# Nanobody substitutions against 4-carboxymuconolactone decarboxylase

The target is 4-carboxymuconolactone decarboxylase from Micromonospora.

Target sequence: MTTEPTGTPEAGQSRLDRGRRAFNEIYGPGAADVFLQRRSGLGADLARFGLEFNFGDVNSRPGLDLARREIATLAVLIGMGGADPQIAGHTKAALRVGLTPAEIVEVVIHCVQFVGFPRAINALAVVRAALADAGVDVDDPDPPAPPLPEGN

Starting nanobody, numbered sequentially along the chain: QVQLQESGGGLVQPGGSLRLSCAASGFSISSFNLSWVRQAPGEGREWVSTIRWLGDRTYYADSVEGRFTIARDNVKNTLYLLMDSLKSDDTAVYYCARREDPTGPDLSYYWGQGTQVTVSS

All structures and binding outcomes here are computer predictions, not measurements.

## Variant 1

Q: With serine 35 to glycine in CDR1, does the nanobody bind more tightly or more loosely?

A: Far more loosely than the starting design, by prediction. Binder Ser35 rests against target Pro144, and with glycine no reliable binding arrangement emerges. Losing the side chain may remove that support or loosen the backbone.

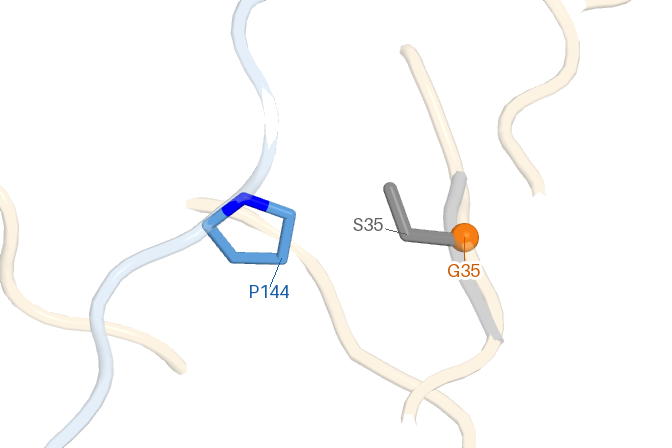
Serine 35 to glycine, overlaid on the earlier pose near target Pro144, with the old side chain gray, the new residue orange and target residues blue. Here and below, any dashes link polar atoms that lie close in one sampled model; some don't hold up in repeat predictions, and the text doesn't count them.

## Variant 2

Q: What does tyrosine 109 to tryptophan, in CDR3, do to binding?

A: It greatly weakens predicted binding. Binder Tyr109 also lies against target Pro144, and the variant cannot be placed with confidence. Tryptophan is still aromatic, but its larger ring system may fit poorly.

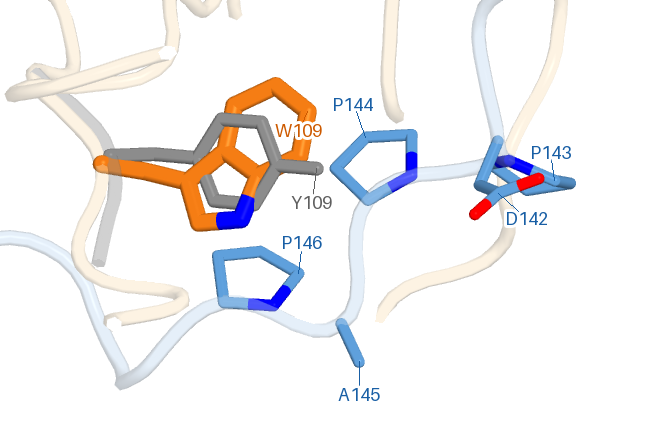
Tyrosine 109 to tryptophan, overlaid on the earlier pose beside target Asp142 through Pro146.

## Variant 3

Q: What does threonine 103 to glutamate, in CDR3, do to affinity?

A: It lowers predicted affinity sharply. Binder Thr103 has no consistent target contact and the variant's placement is uncertain, so contacts offer no explanation. Added negative charge may be unwelcome near the target's aspartate-rich loop.

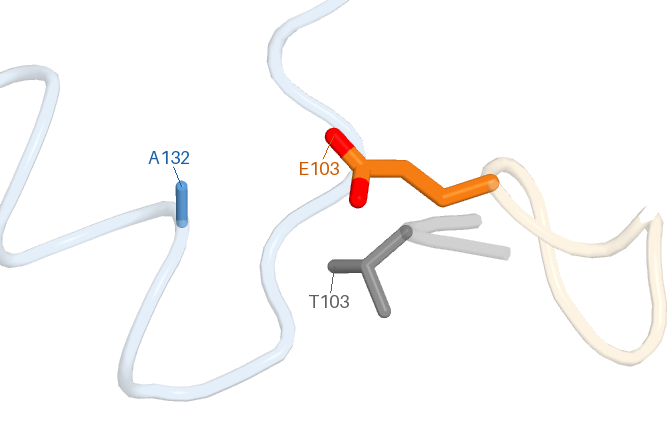
Threonine 103 to glutamate, overlaid on the earlier pose near target Ala132.

## Variant 4

Q: What is the expected effect of tyrosine 109 to serine?

A: It is expected to diminish binding greatly. No convincing complex forms, perhaps because serine keeps a hydroxyl but lacks the flat ring that meets target Pro144.

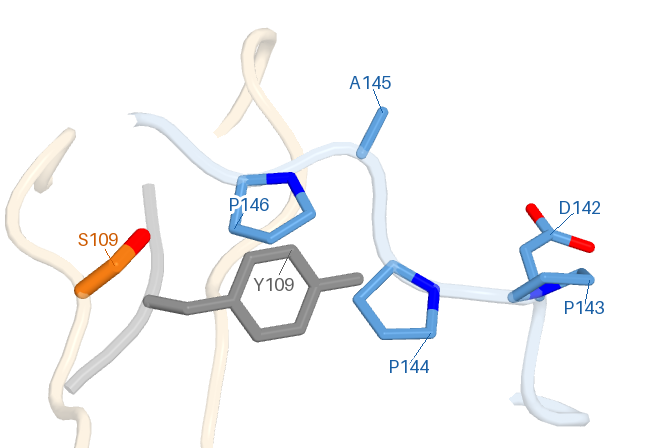
Tyrosine 109 to serine, overlaid on the earlier pose beside target Asp142 through Pro146.

## Variant 5

Q: Would skipping serine 35 to isoleucine mean missing a better binder?

A: No, predicted binding declines steeply. The nanobody has no dependable position on the target. Isoleucine branches close to the backbone, which may be awkward where serine meets target Pro144.

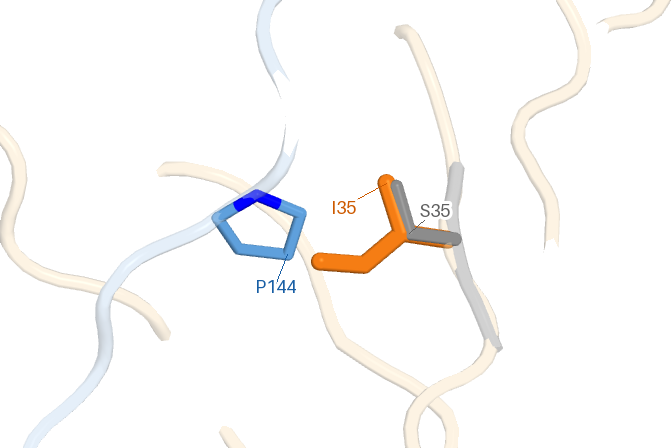
Serine 35 to isoleucine, overlaid on the earlier pose near target Pro144.

## Variant 6

Q: Does asparagine 33 to valine, in CDR1, make the association less stable?

A: Yes, the modelled association is far less stable. Binder Asn33 hydrogen-bonds to target Asp137 and the Asp139 backbone, and touches Pro141. Valine's side chain cannot hydrogen-bond, which may explain why no clear binding mode remains.

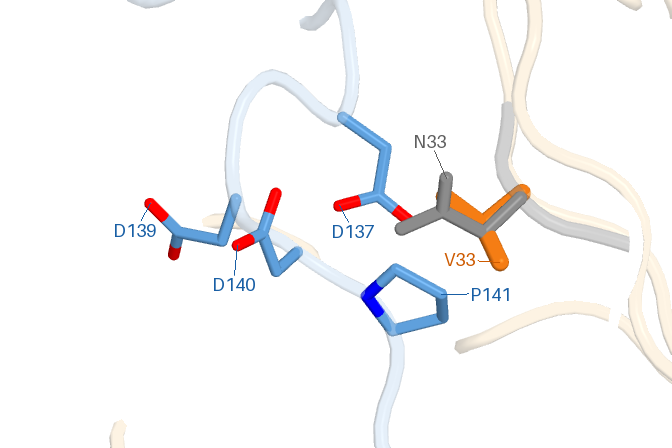
Asparagine 33 to valine, overlaid on the earlier pose near target Asp137, Asp139 and Pro141.

## Variant 7

Q: Is binding tighter or looser with tyrosine 109 to asparagine?

A: Much looser, as computed, with no trustworthy placement. A small polar amide probably cannot replace the ring against target Pro144. Larger and smaller replacements both fare badly, suggesting a specific fit for tyrosine.

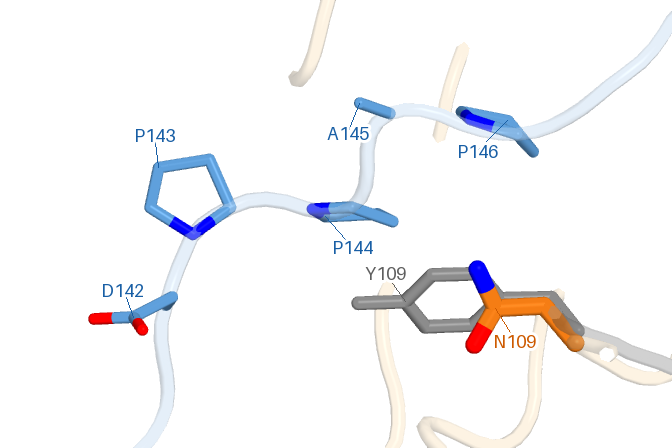
Tyrosine 109 to asparagine, overlaid on the earlier pose beside target Asp142 through Pro146.

## Variant 8

Q: What does serine 31 to valine, in CDR1, do to binding?

A: It weakens predicted binding severely. Binder Ser31 touches target Val136 and forms a backbone-to-backbone hydrogen bond with Asp137. The variant's placement is unreliable, but valine's branching near the backbone might disturb that pairing.

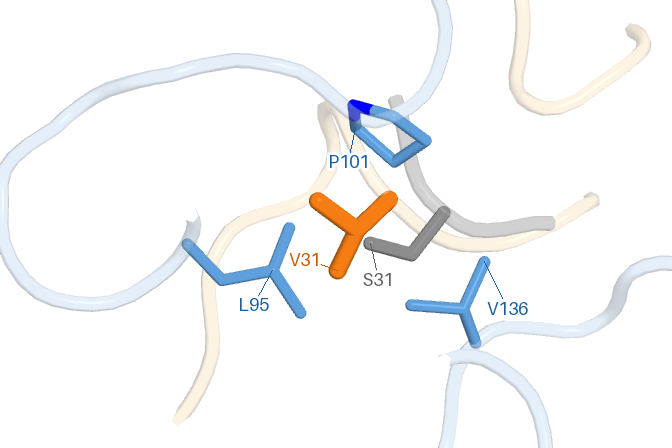
Serine 31 to valine, with target Leu95, Pro101 and Val136.

## Variant 9

Q: How does asparagine 33 to arginine affect affinity?

A: Predicted affinity falls sharply, and no well-defined complex appears. Arginine's charge could complement target Asp137 and Asp139, but it may be too long to reproduce asparagine's close hydrogen bonds.

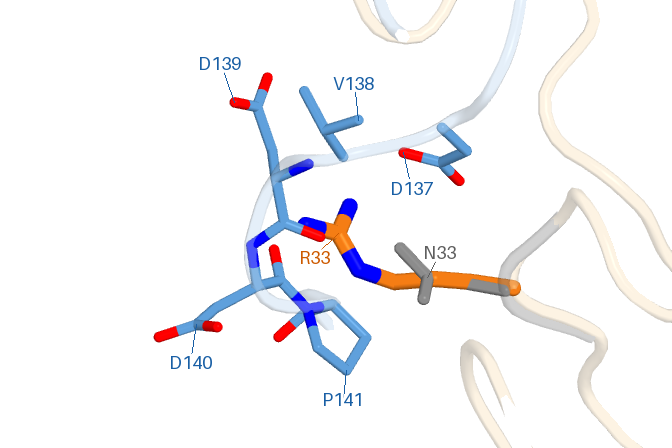
Asparagine 33 to arginine, overlaid on the earlier pose beside target Asp137 through Pro141.

## Variant 10

Q: What effect is expected from tyrosine 59 to histidine, in CDR2?

A: Binding is expected to diminish greatly. Binder Tyr59 leans on target Pro141, and with histidine the docking becomes uncertain. The smaller, more polar ring may cover proline less well. The starting design is still the running best.

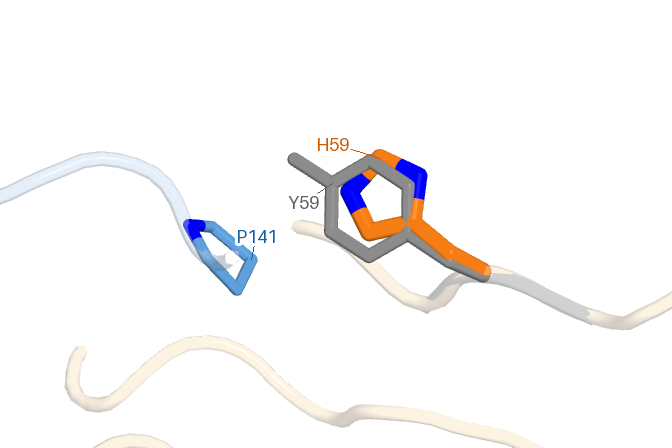
Tyrosine 59 to histidine, overlaid on the earlier pose near target Pro141.

## Variant 11

Q: Would skipping aspartate 101 to lysine, in CDR3, mean missing a better binder?

A: Yes, predicted binding improves, and this becomes the running best. Neither residue touches the target consistently, although binder Arg52 gains contact with target Pro141. The charge reversal may suit the acidic target loop from a distance, which would also fit the result for glutamate at binder position 103.

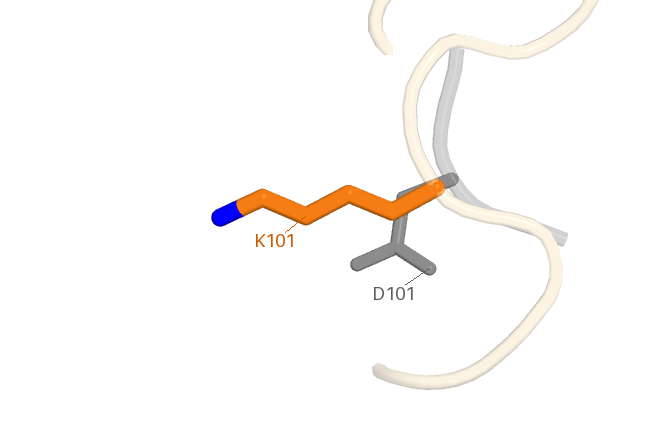
Aspartate 101 to lysine, with no target residue close enough to draw.

## Variant 12

Q: Does tyrosine 59 to phenylalanine make the association less stable?

A: Yes, it is predicted to be less stable than the running best. Binder positions 59 and 50 lose contact with target Pro141, and binder Trp53 loses its hydrogen bond to the target Val138 backbone. Gains elsewhere, including a salt bridge from binder Arg99 to target Asp139, do not compensate. Tyrosine's hydroxyl may help position the ring.

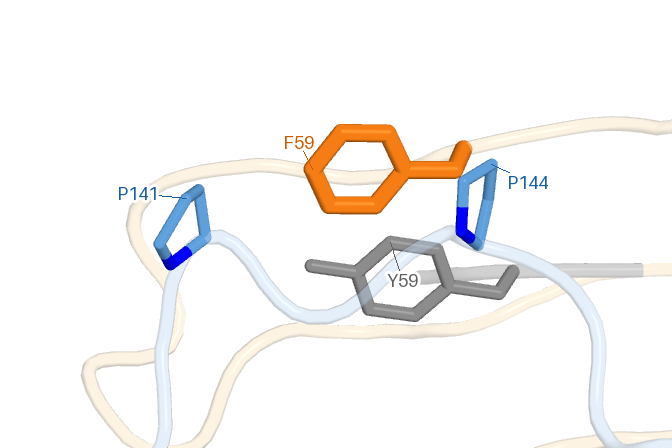
Tyrosine 59 to phenylalanine, with target Pro141 and Pro144.

## Variant 13

Q: Does phenylalanine 32 to asparagine, in CDR1, tighten or loosen binding?

A: It loosens predicted binding. Binder Phe32 sits against target Asp137, whereas asparagine only grazes it. The broad ring probably supplies surface that the small amide lacks.

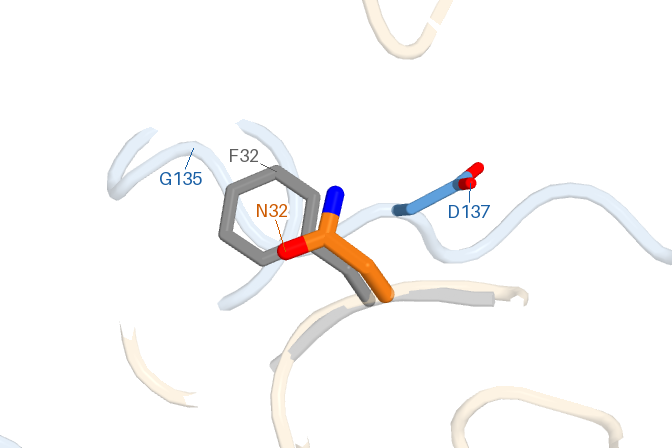
Phenylalanine 32 to asparagine, with target Gly135 and Asp137.

## Variant 14

Q: What does serine 35 to tryptophan do to binding?

A: Nothing notable: predicted binding holds steady, and serine stays. In the running best, binder Ser35 has no persistent target contact. Tryptophan reaches target Pro141 and binder Asn33 gains contact with target Asp137, while binder Trp47 loses target Ala145, so the effects may cancel. Bulk is tolerated here, although glycine and isoleucine were tested without binder Lys101.

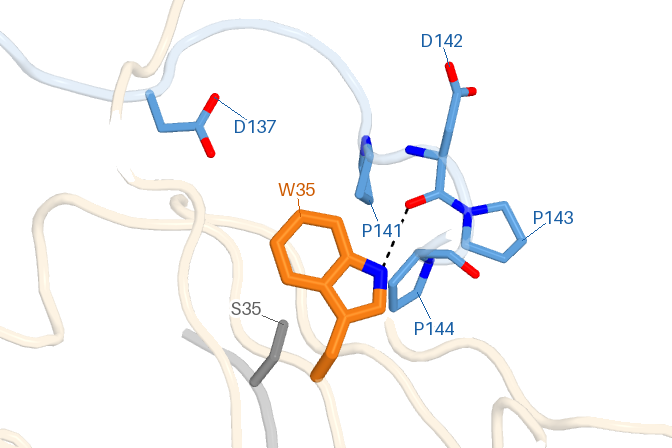
Serine 35 to tryptophan, with target Asp137 and Pro141 through Pro144.

## Variant 15

Q: With binder Lys101 present, what does tyrosine 59 to histidine do to affinity?

A: It again lowers predicted affinity greatly. The contact with target Pro141 gives way to an unresolved binding mode. Together with the phenylalanine result, this suggests that both tyrosine's ring and its hydroxyl matter.

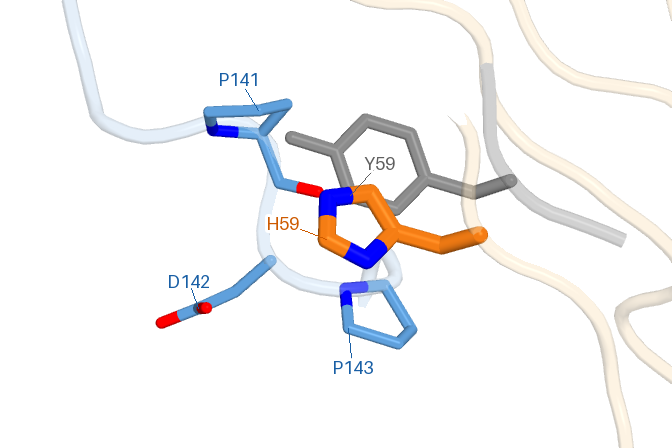
Tyrosine 59 to histidine, with target Pro141, Asp142 and Pro143.

## Variant 16

Q: What is the expected effect of serine 31 to methionine?

A: Binding is expected to stay about the same, so the running best is unchanged. Methionine keeps the contact with target Val136 and the backbone bond to Asp137, and also reaches target Pro101. Contacts appear elsewhere too, but the cost of ordering a flexible side chain may offset the gains.

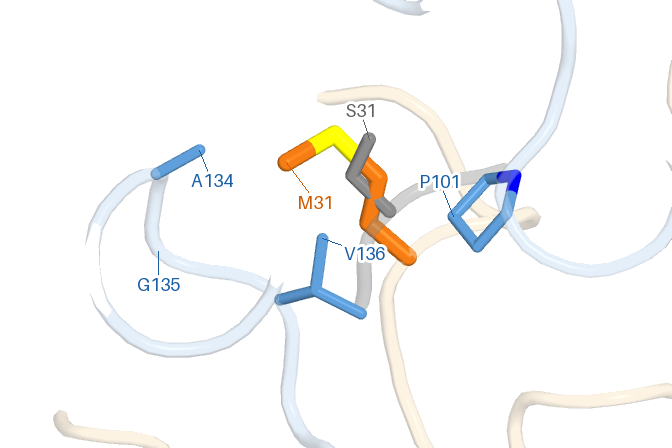
Serine 31 to methionine, with target Pro101 and Ala134 through Val136.

## Variant 17

Q: Would skipping serine 31 to tyrosine mean missing a better binder?

A: Yes, it is predicted to bind better, and Tyr31 joins Lys101 in the running best. Tyrosine retains serine's contacts and adds target Leu95, Pro101 and Gly135. A rigid ring may cover this largely nonpolar patch better than flexible methionine or short, branched valine. Meanwhile, binder Asn33 trades hydrogen bonds to target Asp137 and Asp139, and contact with Pro141, for a hydrogen bond to Asp140.

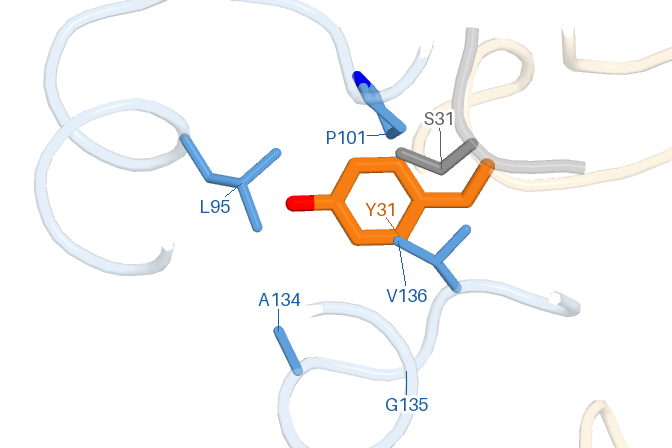
Serine 31 to tyrosine, with target Leu95, Pro101, Gly135 and Val136.

## Variant 18

Q: Does glycine 55 to tryptophan, in CDR2, make the association less stable?

A: No, the modelled association becomes more stable, and the substitution is kept. Binder Gly55 makes no lasting contact, whereas tryptophan lies against Val105 and Ile109 on a target helix and hydrogen-bonds to its Glu106. A nonpolar ring system with an NH donor plausibly suits this mixed surface. Binder Ser35 also gains target Pro147, and binder Arg52 gains target Asp142 and Pro144.

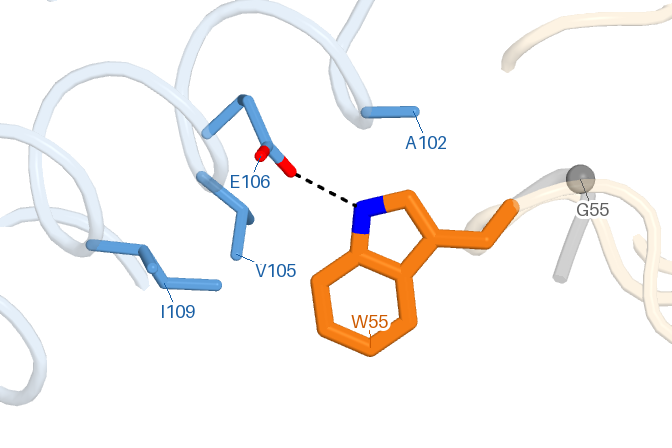
Glycine 55 to tryptophan, with target Ala102, Val105, Glu106 and Ile109.

## What the target wants from a binder

The best design overall combines serine 31 to tyrosine, glycine 55 to tryptophan and aspartate 101 to lysine. Its predicted binding is far better than the starting design's, with moderate confidence in the interface.

Final sequence: QVQLQESGGGLVQPGGSLRLSCAASGFSISYFNLSWVRQAPGEGREWVSTIRWLWDRTYYADSVEGRFTIARDNVKNTLYLLMDSLKSDDTAVYYCARREKPTGPDLSYYWGQGTQVTVSS

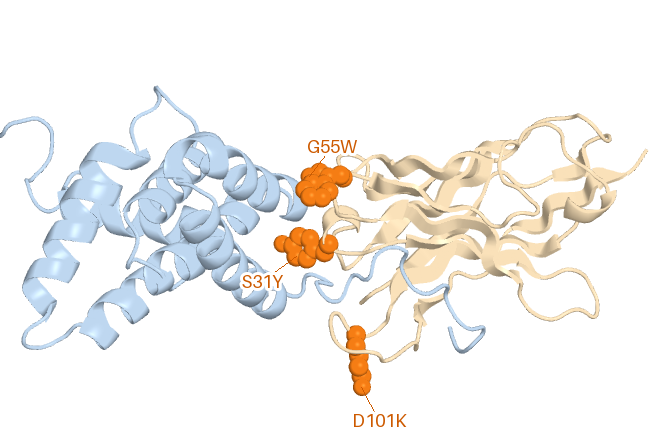
The final complex, with the target pale blue, the binder pale orange and the substituted side chains as orange spheres.

On the target's helical patch and nearby Val136, the predictions favor large aromatic side chains. Binder Tyr31 covers target Leu95, Pro101 and Val136, binder Trp55 covers target Val105 and Ile109, and the unchanged binder Trp53 spans both areas.

Along the target's acidic loop, they favor backbone pairing at binder position 31, a ring at 32, a compact hydrogen-bonding amide at 33 and, apparently, more positive charge in CDR3. In the final model, binder Arg52 and Arg57 form salt bridges with target Asp142, as binder Arg99 does with target Asp137.

Against the proline-rich tail, they favor tyrosine at binder positions 59 and 109. Tyr59 ends up against target Pro143 and Pro144, with a hydrogen bond to Asp142. Binder Tyr109 and Ser35 meet target Pro147 instead of their original Pro144, so the tail's exact alignment is less certain.

The predictions argue against replacing binder Phe32, Asn33, Tyr59 or Tyr109 with the residues tried, and against valine at 31, glycine or isoleucine at 35, and glutamate at 103.